Substitutions in a nanobody designed against a bacterial DUF5659 domain-containing protein

The starting design was a 125-residue nanobody that met its target, a bacterial DUF5659 domain-containing protein, mainly through its third complementarity-determining loop (CDR3). All structures and binding outcomes described here were computed predictions, not measurements. Residues are numbered sequentially along each chain, not by an antibody scheme.

Target sequence: MENGDVGGKDIYRTKDLSEAAALTAKGAKLLRLEQEQNFYWFVFADKNSCEHSSNAYWAGELQVDAKEYATSIKTLKDRLFARR

Starting nanobody: QVQLQESGGGLVQAGGSLRLSCAASGRTSSIKAVGWFRQAPGKEREFVAAISWSGGSTKYVDSVKGRFTISRDNSKNTVYLEMNSLKPEDTAVYYCGADVFFEEGVIILQLYDYWGQGTQVTVSS

Co-folded model of the target and the binder:
């Protein structure tokens, strides 16, 4: 599902790479990158699920597979590299 | 793995000058570029200037061209930002950041992995 159908209403976005990698490692679906002047928003589907995971992440309570988290960091950086 | 320390900030009158320093230590051989960024209260951190580590190529945001100069001292692993003709709108916390992936190209803040703690520059009228 490639899509823009959920892009305007039920999205969660963050510019924090570590948070975005944690969401990705928990299975959140990255929809797109949205460009700003010197950074990109990571835009995810399912706002409520992402907000729950984000709250846990910032509270130091989110648990993820360590290898999946490391892989997610690398994948998101590769997406940014492709945009330079 | 890379540590960055800014210094040289302070209070200066409009039209004045300051020289900021960014001392790098640790695994400095991994550095591809160093940039200066600034953040005014209530604003996002914005790019100011960058220098490639090996080639000395420089890039500046338009609002500082002709007034600021970025340079590097290879013998000290130190990058400088010489700021002349300072204006009140230059008031901000200035940070140096290190990019260990790209020496040149579009500045993307999320690819800078290493940051200093910042140094305050205040320009009074």
């Amino acid at each position: 599902m490639e899509n823009g159908d959920v892009g305007g209403k039920d999205i969660y976005r963050t510019k924090d790479l570590s948070e975005a990698a944690a969401l990705t490692a928990k299975g959140a679906k990255l929809l797109r990158l949205e460009q700003e002047q010197n950074f990109y928003w990571f835009v995810f589907a399912d706002k409520n699920s992402c907000e729950h995971s984000s709250n846990a992440y910032w509270a130091g309570e989110l648990q993820v597979d360590a290898k999946e988290y490391a892989t997610s960091i690398k994948t998101l950086k590769d997406r940014l590299f492709a945009r330079r | 793995q890379v540590q960055l320390q800014e210094s040289g900030g302070g209070l200066v009158q409009a039209g004045g000058s300051l020289r900021l320093s960014c001392a790098a230590s640790g695994r400095t051989s991994s550095i591809k570029a160093v940039g200066w960024f600034r953040q005014a209260p209530g604003k996002e951190r914005e790019f100011v200037a960058a220098i490639s580590w090996s080639g000395g190529s420089t890039k500046y945001v338009d609002s500082v061209k002709g007034r600021f100069t970025i340079s590097r001292d290879n013998s000290k692993n130190t990058v400088y930002l010489e700021m002349n003709s300072l204006k009140p709108e230059d008031t901000a916390v200035y940070y140096c950041g290190a990019d260990v992936f790209f020496e040149e190209g579009v500045i993307i803040l999320q690819l800078y992995d290493y940051w200093g703690q910042g140094t305050q520059v205040t320009v009074s009228s």

In CDR3, Phe101, Phe102 and Leu111 gathered around Phe81 on a target helix, also reaching target Lys77, Arg84 and Leu80, respectively. Binder Ile108 lay against target Tyr40 and Arg84. Binder Leu109 formed a backbone-to-backbone hydrogen bond with target Asn38, and binder Gln110 hydrogen-bonded to the backbone of target Lys15 and Tyr40. Salt bridges joined binder Asp113 to target Lys77 and framework Glu44 to target Lys15. Each mutant was compared with the parent sequence, meaning the best design up to that point, and all substitutions were in the binder's CDR3.

The first mutant combined p.Phe101Lys, p.Leu109Ser and p.Gln110Met. Predicted affinity decreased sharply, and no reliable complex emerged. Lysine put a positive charge where a ring had touched target Lys77 and Phe81, serine shortened the side chain beside target Asn38, and methionine lacked glutamine's hydrogen-bonding amide. Any of these could have contributed.

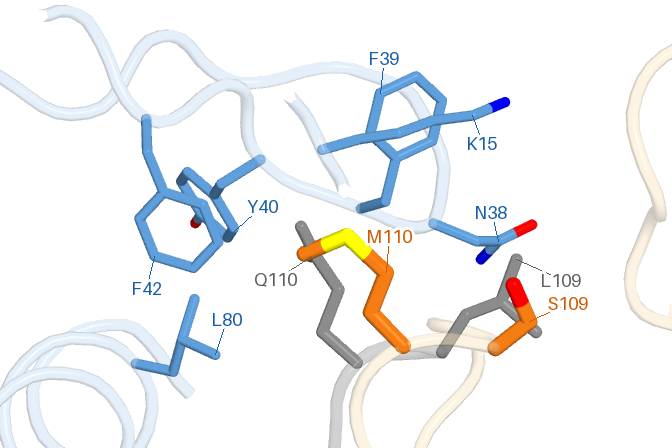
p.Gln110Met and p.Leu109Ser laid onto the parent's pose near target Lys15, Asn38, Phe39 and Tyr40, with old side chains gray, new ones orange and target residues blue. Only one of the repeated predictions is pictured each time, with dashes for its possible hydrogen bonds; the discussion ignores those that don't recur across predictions.

With p.Leu111Tyr alone, predicted affinity fell steeply. Leucine had rested against target Leu80 and Phe81, whereas the mutant could not be placed with confidence. A larger, rigid ring with a polar tip probably fitted this hydrophobic spot poorly.

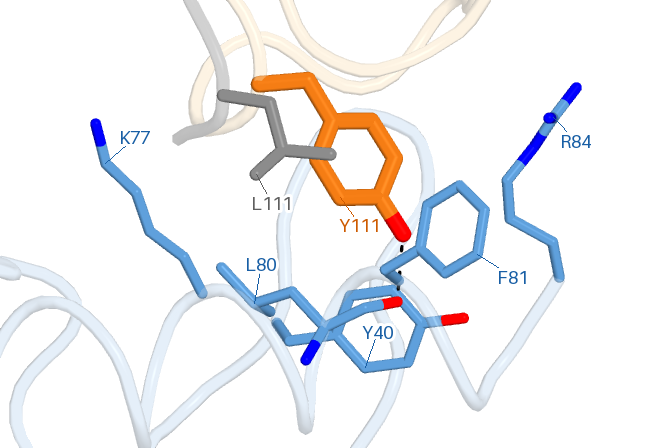
p.Leu111Tyr with target Lys77, Leu80 and Phe81.

The substitution p.Leu109Ile left predicted affinity essentially unchanged, and the parent sequence was kept. Isoleucine lost leucine's close contact with target Asn38 but preserved the backbone hydrogen bond, suggesting that the main chain mattered more here than side-chain shape.

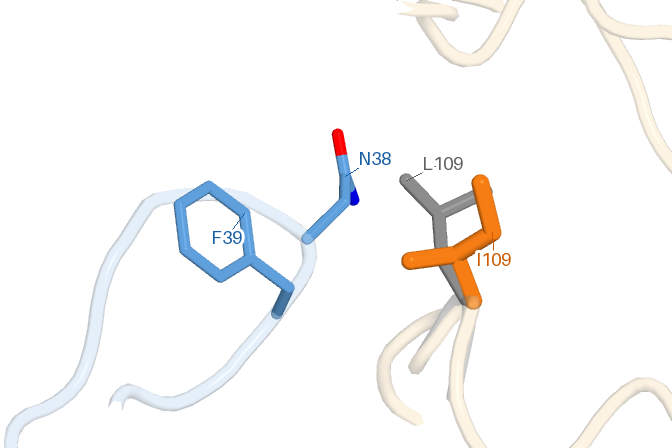
p.Leu109Ile with target Asn38 and Phe39.

Next came p.Phe101Trp, p.Val106Ile and p.Leu109Met. Predicted affinity increased, and this mutant became the parent sequence. Trp101 only grazed target Lys77, Ile106 traded a faint contact with target Arg84 for faint ones with Gln35 and Tyr40, and Met109 kept the backbone bond. These contacts did not explain the gain, although binder Phe47, in the framework, and Ile107 both newly settled against target Asn38.

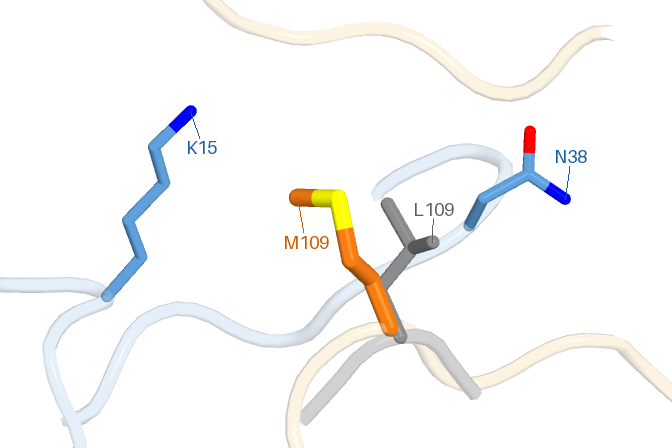
p.Leu109Met with target Lys15 and Asn38.

Combining p.Phe102Val, p.Ile108Val and p.Gln110Asn caused a large decrease in predicted affinity, with no dependable binding position. All three shortened an interface side chain. The valines may have left gaps beside target Phe81, Tyr40 and Leu80, and asparagine's amide may have fallen short of the target backbone.

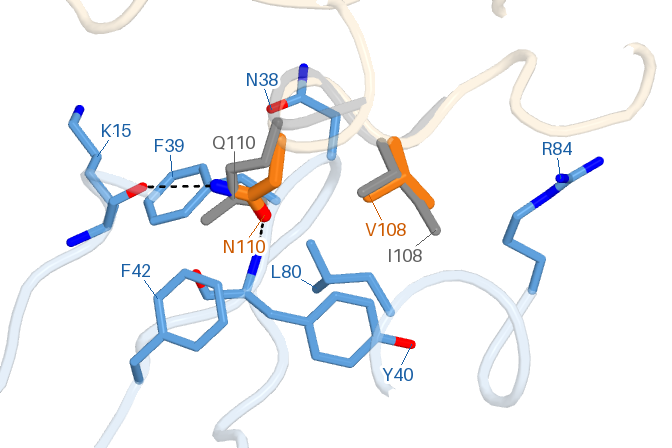
p.Gln110Asn and p.Ile108Val with target Lys15, Phe39, Tyr40 and Leu80.

The reversion p.Met109Leu made no appreciable difference to predicted affinity and was not adopted. Leucine kept the backbone bond and regained its contact with target Asn38, while binder Trp101 lay more firmly against target Lys77. Methionine was therefore unlikely to have driven the earlier gain.

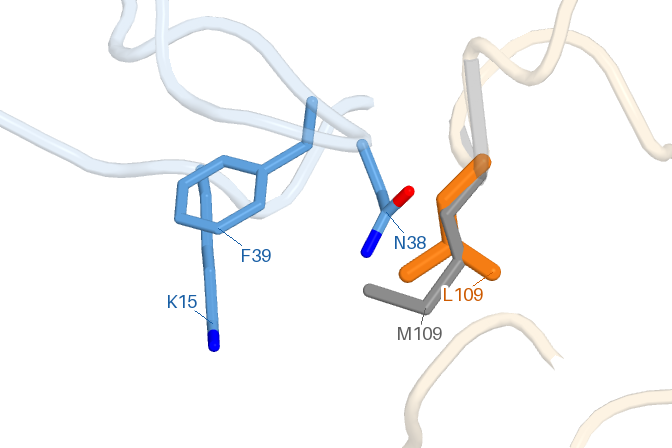
p.Met109Leu with target Lys15, Asn38 and Phe39.

For p.Val100Leu, p.Ile107Asp and p.Ile108Arg together, predicted affinity decreased. Position 100 still made no lasting contact. Asp107 gave up target Asn38 and merely brushed Arg84, while Arg108 kept target Tyr40 but exchanged Leu80 for the like-charged Arg84. The binder shifted, gaining contacts with target Lys74 and Lys77 but losing the backbone bond from Met109 to target Asn38. Loosening from that target loop may have outweighed the gains.

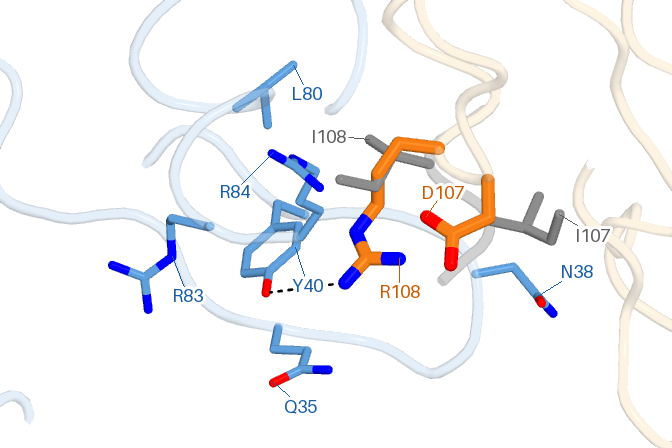
p.Ile108Arg and p.Ile107Asp with target Asn38, Tyr40, Leu80 and Arg84.

The single substitution p.Gln110Tyr greatly decreased predicted affinity and left the binding position uncertain. Glutamine had lain against target Phe39 and Tyr40 while bonding to the backbone of Lys15 and Tyr40. A bulky phenol presumably could not reproduce that geometry.

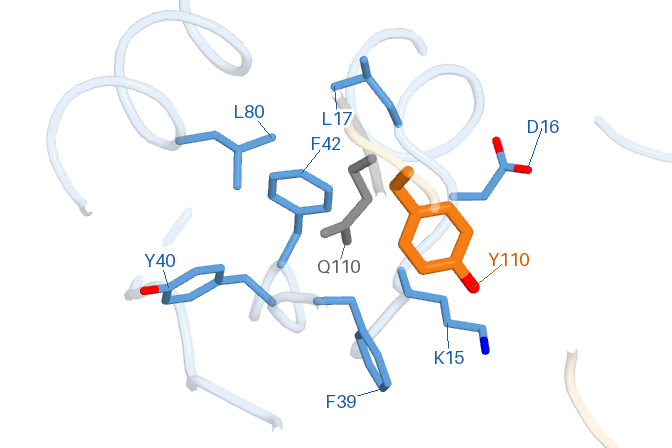
p.Gln110Tyr laid onto the parent's pose near target Lys15, Phe39, Tyr40 and Phe42.

At the same position, p.Gln110Ala also brought a large decrease in predicted affinity, again without a credible complex. Alanine was too small to crowd the site but offered no side-chain hydrogen bonds. With tyrosine, it suggested that both the reach and the amide of glutamine mattered.

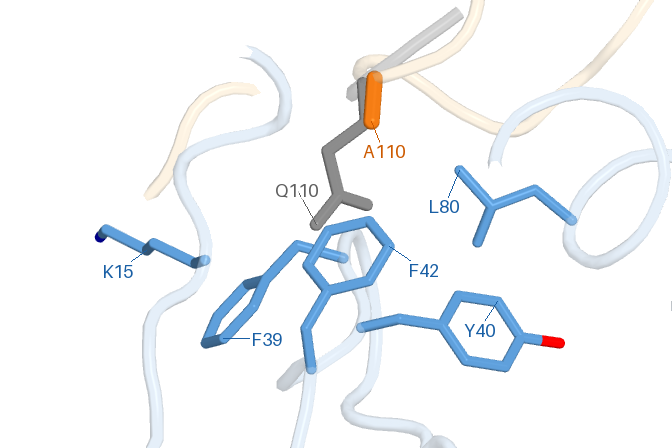
p.Gln110Ala with target Lys15, Phe39 and Tyr40.

A mutant carrying p.Phe102Tyr, p.Leu111His and p.Asp113Gly showed a steep decrease in predicted affinity and no trustworthy placement. It added a hydroxyl to the ring near target Phe81, put a polar ring beside target Leu80 and removed the carboxylate paired with target Lys77. Their separate effects could not be told apart.

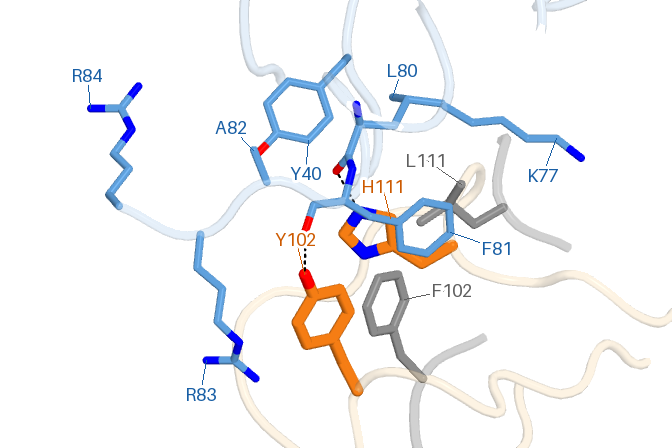
p.Phe102Tyr and p.Leu111His with target Lys77, Leu80, Phe81 and Arg84.

When p.Phe102Tyr was combined with p.Glu103Asp and p.Met109Glu, predicted affinity increased greatly, making this the new parent sequence. In a shifted pose, Tyr102 lay against target Lys77 and Phe81 and hydrogen-bonded to Asp78 and to the backbone of Lys77 and Asp78. Asp103, like the glutamate before it, made no persistent contact. Glu109 kept its backbone bond and gained contact with target Phe39. Binder Trp101 settled against target Lys74 and Lys77, and binder Phe47 and Ile107 traded packing on target Asn38 for backbone hydrogen bonds to it. Tyrosine's ability to combine a ring contact with hydrogen bonding was a plausible contributor, though not isolated.

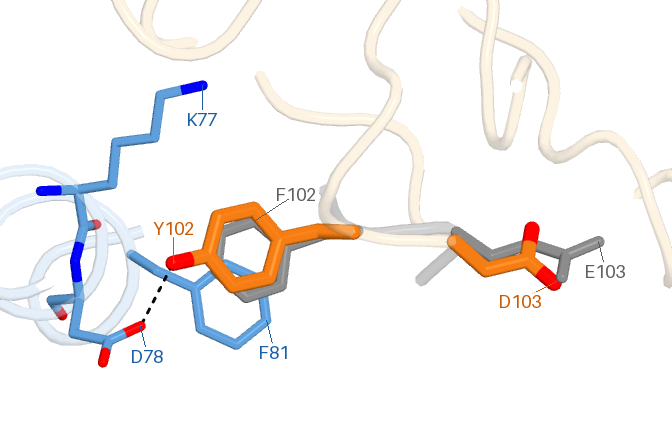
p.Phe102Tyr and p.Glu103Asp with target Lys77, Asp78 and Phe81, the old binder laid onto the new pose.

After p.Leu111Val, predicted affinity decreased markedly. Leucine had spanned target Lys77, Leu80 and Phe81, but valine reached only Leu80, and the neighboring binder residues Ile108 and Gln110 rearranged their contacts. Hydrophobicity without leucine's length was apparently insufficient.

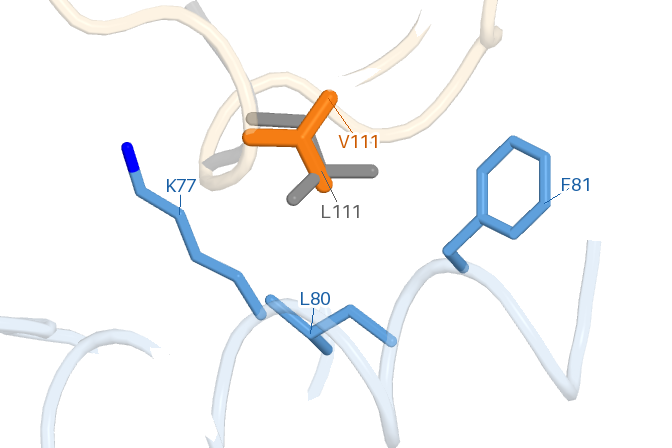
p.Leu111Val with target Lys77, Leu80 and Phe81.

The set p.Tyr102Leu, p.Gly105Leu and p.Ile108Ala decreased predicted affinity severely, leaving no well-defined complex. Leu102 lacked tyrosine's ring and hydroxyl, and Ala108 removed most of a side chain that had touched target Tyr40, Leu80 and Arg84. Gly105 had made no regular contact, but replacing it may have restricted the loop's shape.

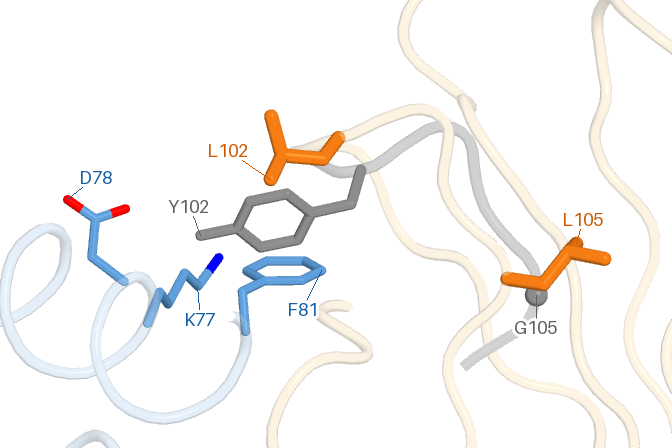
p.Tyr102Leu and p.Gly105Leu with target Lys77, Asp78 and Phe81.

With p.Tyr102Asp, p.Glu104Leu and p.Leu111Tyr, predicted affinity again dropped a long way, and the binder had no reliable position. Asp102 put a negative charge near target Asp78, and Leu104 could not keep the salt bridge that Glu104 now made with target Arg84. Tyr111 had already been damaging alone in the starting design.

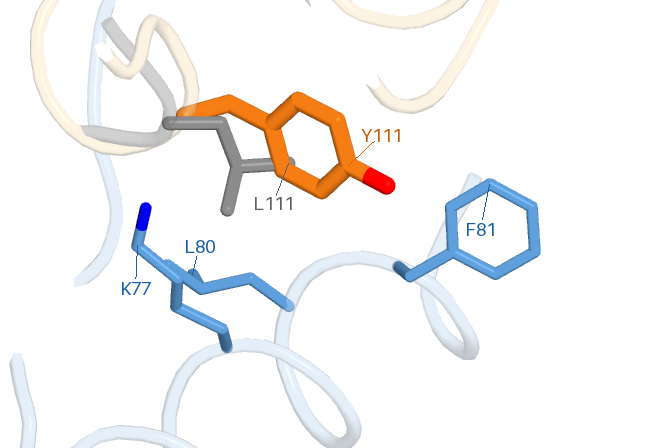
p.Leu111Tyr with target Lys77, Leu80 and Phe81.

On its own, p.Glu104Leu produced a large decrease in predicted affinity. Glutamate had lain against target Phe81 and Arg84 while pairing with the arginine's charge. Leucine hardly reached Arg84, and binder Ile108 lost contact with it too, suggesting that the salt bridge helped hold the arginine against the loop.

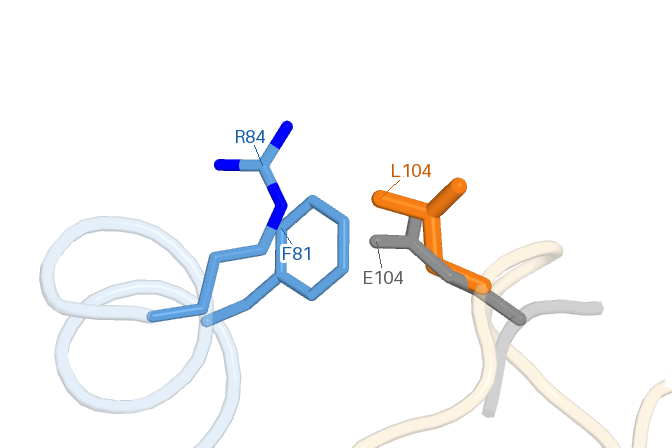
p.Glu104Leu with target Phe81 and Arg84.

The conservative trio p.Tyr102Phe, p.Ile108Leu and p.Leu111Ile decreased predicted affinity. Phe102 still touched target Lys77 and Phe81 but lost tyrosine's hydrogen bonds, and Ile111, like valine, reached only target Leu80. Leu108 left target Arg84 and gained Asn38 and Phe39, while binder Ile106 met target Arg84 and binder Glu109 paired with target Lys15. These gains apparently did not offset the weaker hold on the helix.

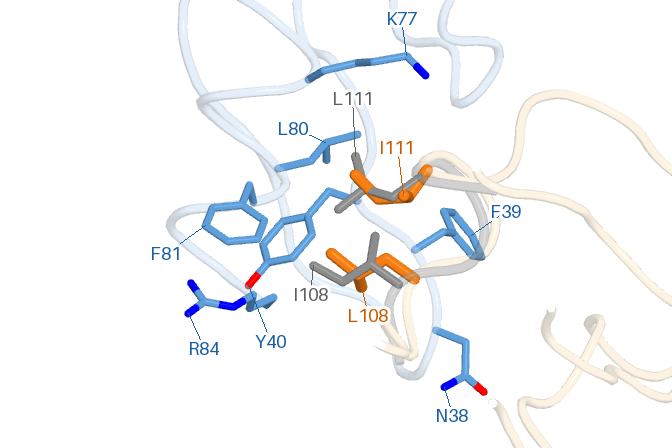
p.Ile108Leu and p.Leu111Ile with target Asn38, Tyr40, Leu80 and Phe81.

With p.Ile107Ala, predicted affinity increased, and the mutant became the parent sequence. The hydrogen bond to target Asn38 came from the binder's backbone, so alanine retained it. Binder Ile106 gained contact with target Arg84, while Gln110 and Leu111 lost contact with target Leu80 and Phe81, respectively. The smaller side chain may have let the loop settle, but the contacts gave no clear explanation.

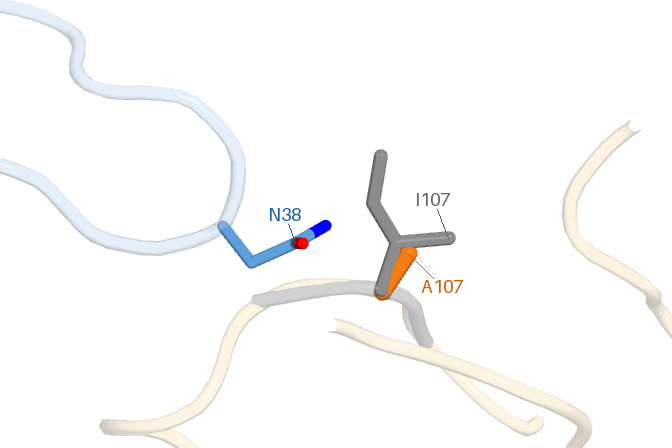
p.Ile107Ala with target Asn38.

The substitution p.Leu111Phe led to a pronounced decrease in predicted affinity. The ring kept target Leu80 and gained Phe81 and Arg84, but left Lys77. Binder Tyr102 lost its bonds to the backbone of target Lys77 and Asp78, and binder Ala107 lost its bond to target Asn38. The extra bulk probably displaced neighboring parts of the loop.

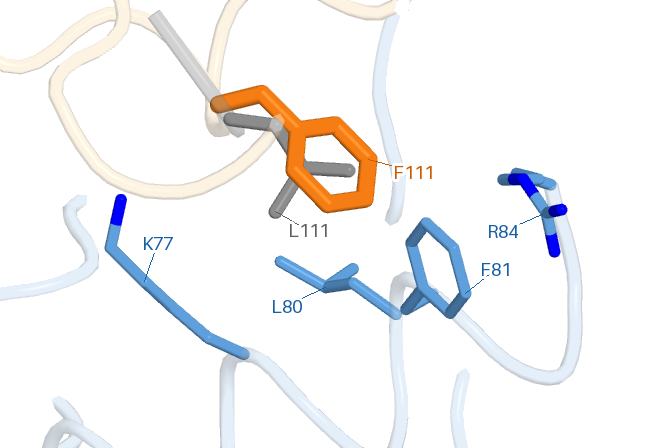
p.Leu111Phe with target Lys77, Leu80, Phe81 and Arg84.

The best design overall carried p.Phe101Trp, p.Phe102Tyr, p.Glu103Asp, p.Val106Ile, p.Ile107Ala and p.Leu109Glu. Its interface was modelled with confidence, and its predicted affinity was far above that of the starting design.

Final nanobody: QVQLQESGGGLVQAGGSLRLSCAASGRTSSIKAVGWFRQAPGKEREFVAAISWSGGSTKYVDSVKGRFTISRDNSKNTVYLEMNSLKPEDTAVYYCGADVWYDEGIAIEQLYDYWGQGTQVTVSS

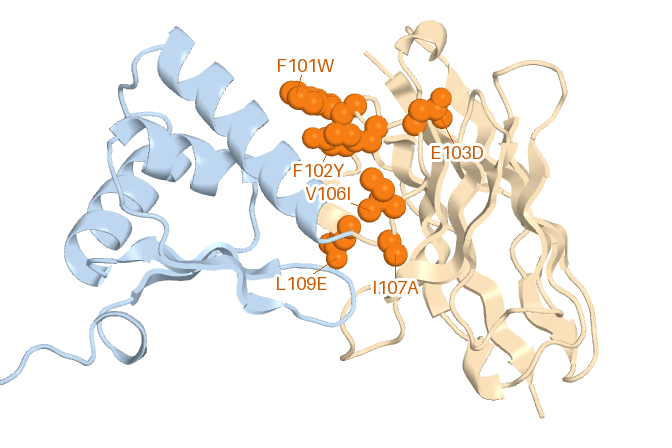
The whole final complex, with the target pale blue, the binder pale orange and side chains that differ from the start as orange spheres.

The predictions favored a binder that held both the target's helix and the region around its Lys15, Asn38 and Tyr40. The clearest preferences, each supported by single substitutions, were for binder Gln110 to reach the target backbone, Leu111 to fit against target Lys77 and Leu80, and Glu104 to pair with target Arg84. Evidence from combined substitutions also favored Tyr102 for hydrogen bonding at target Lys77 and Asp78, an aromatic ring at 101 beside target Lys74 and Lys77, and Ile108 between target Tyr40, Leu80 and Arg84. The salt bridges from binder Glu44 and Asp113 persisted but were never tested alone.

Binder positions 107 and 109 engaged target Asn38 through their backbones, with alanine preferred to isoleucine at 107 and leucine, isoleucine, methionine or glutamate accommodated at 109. The changes to avoid, according to the predictions, were rings or beta-branched side chains at 111, replacement of glutamine at 110, loss of the acid at 104, and added bulk that gained contact at the expense of hydrogen bonds.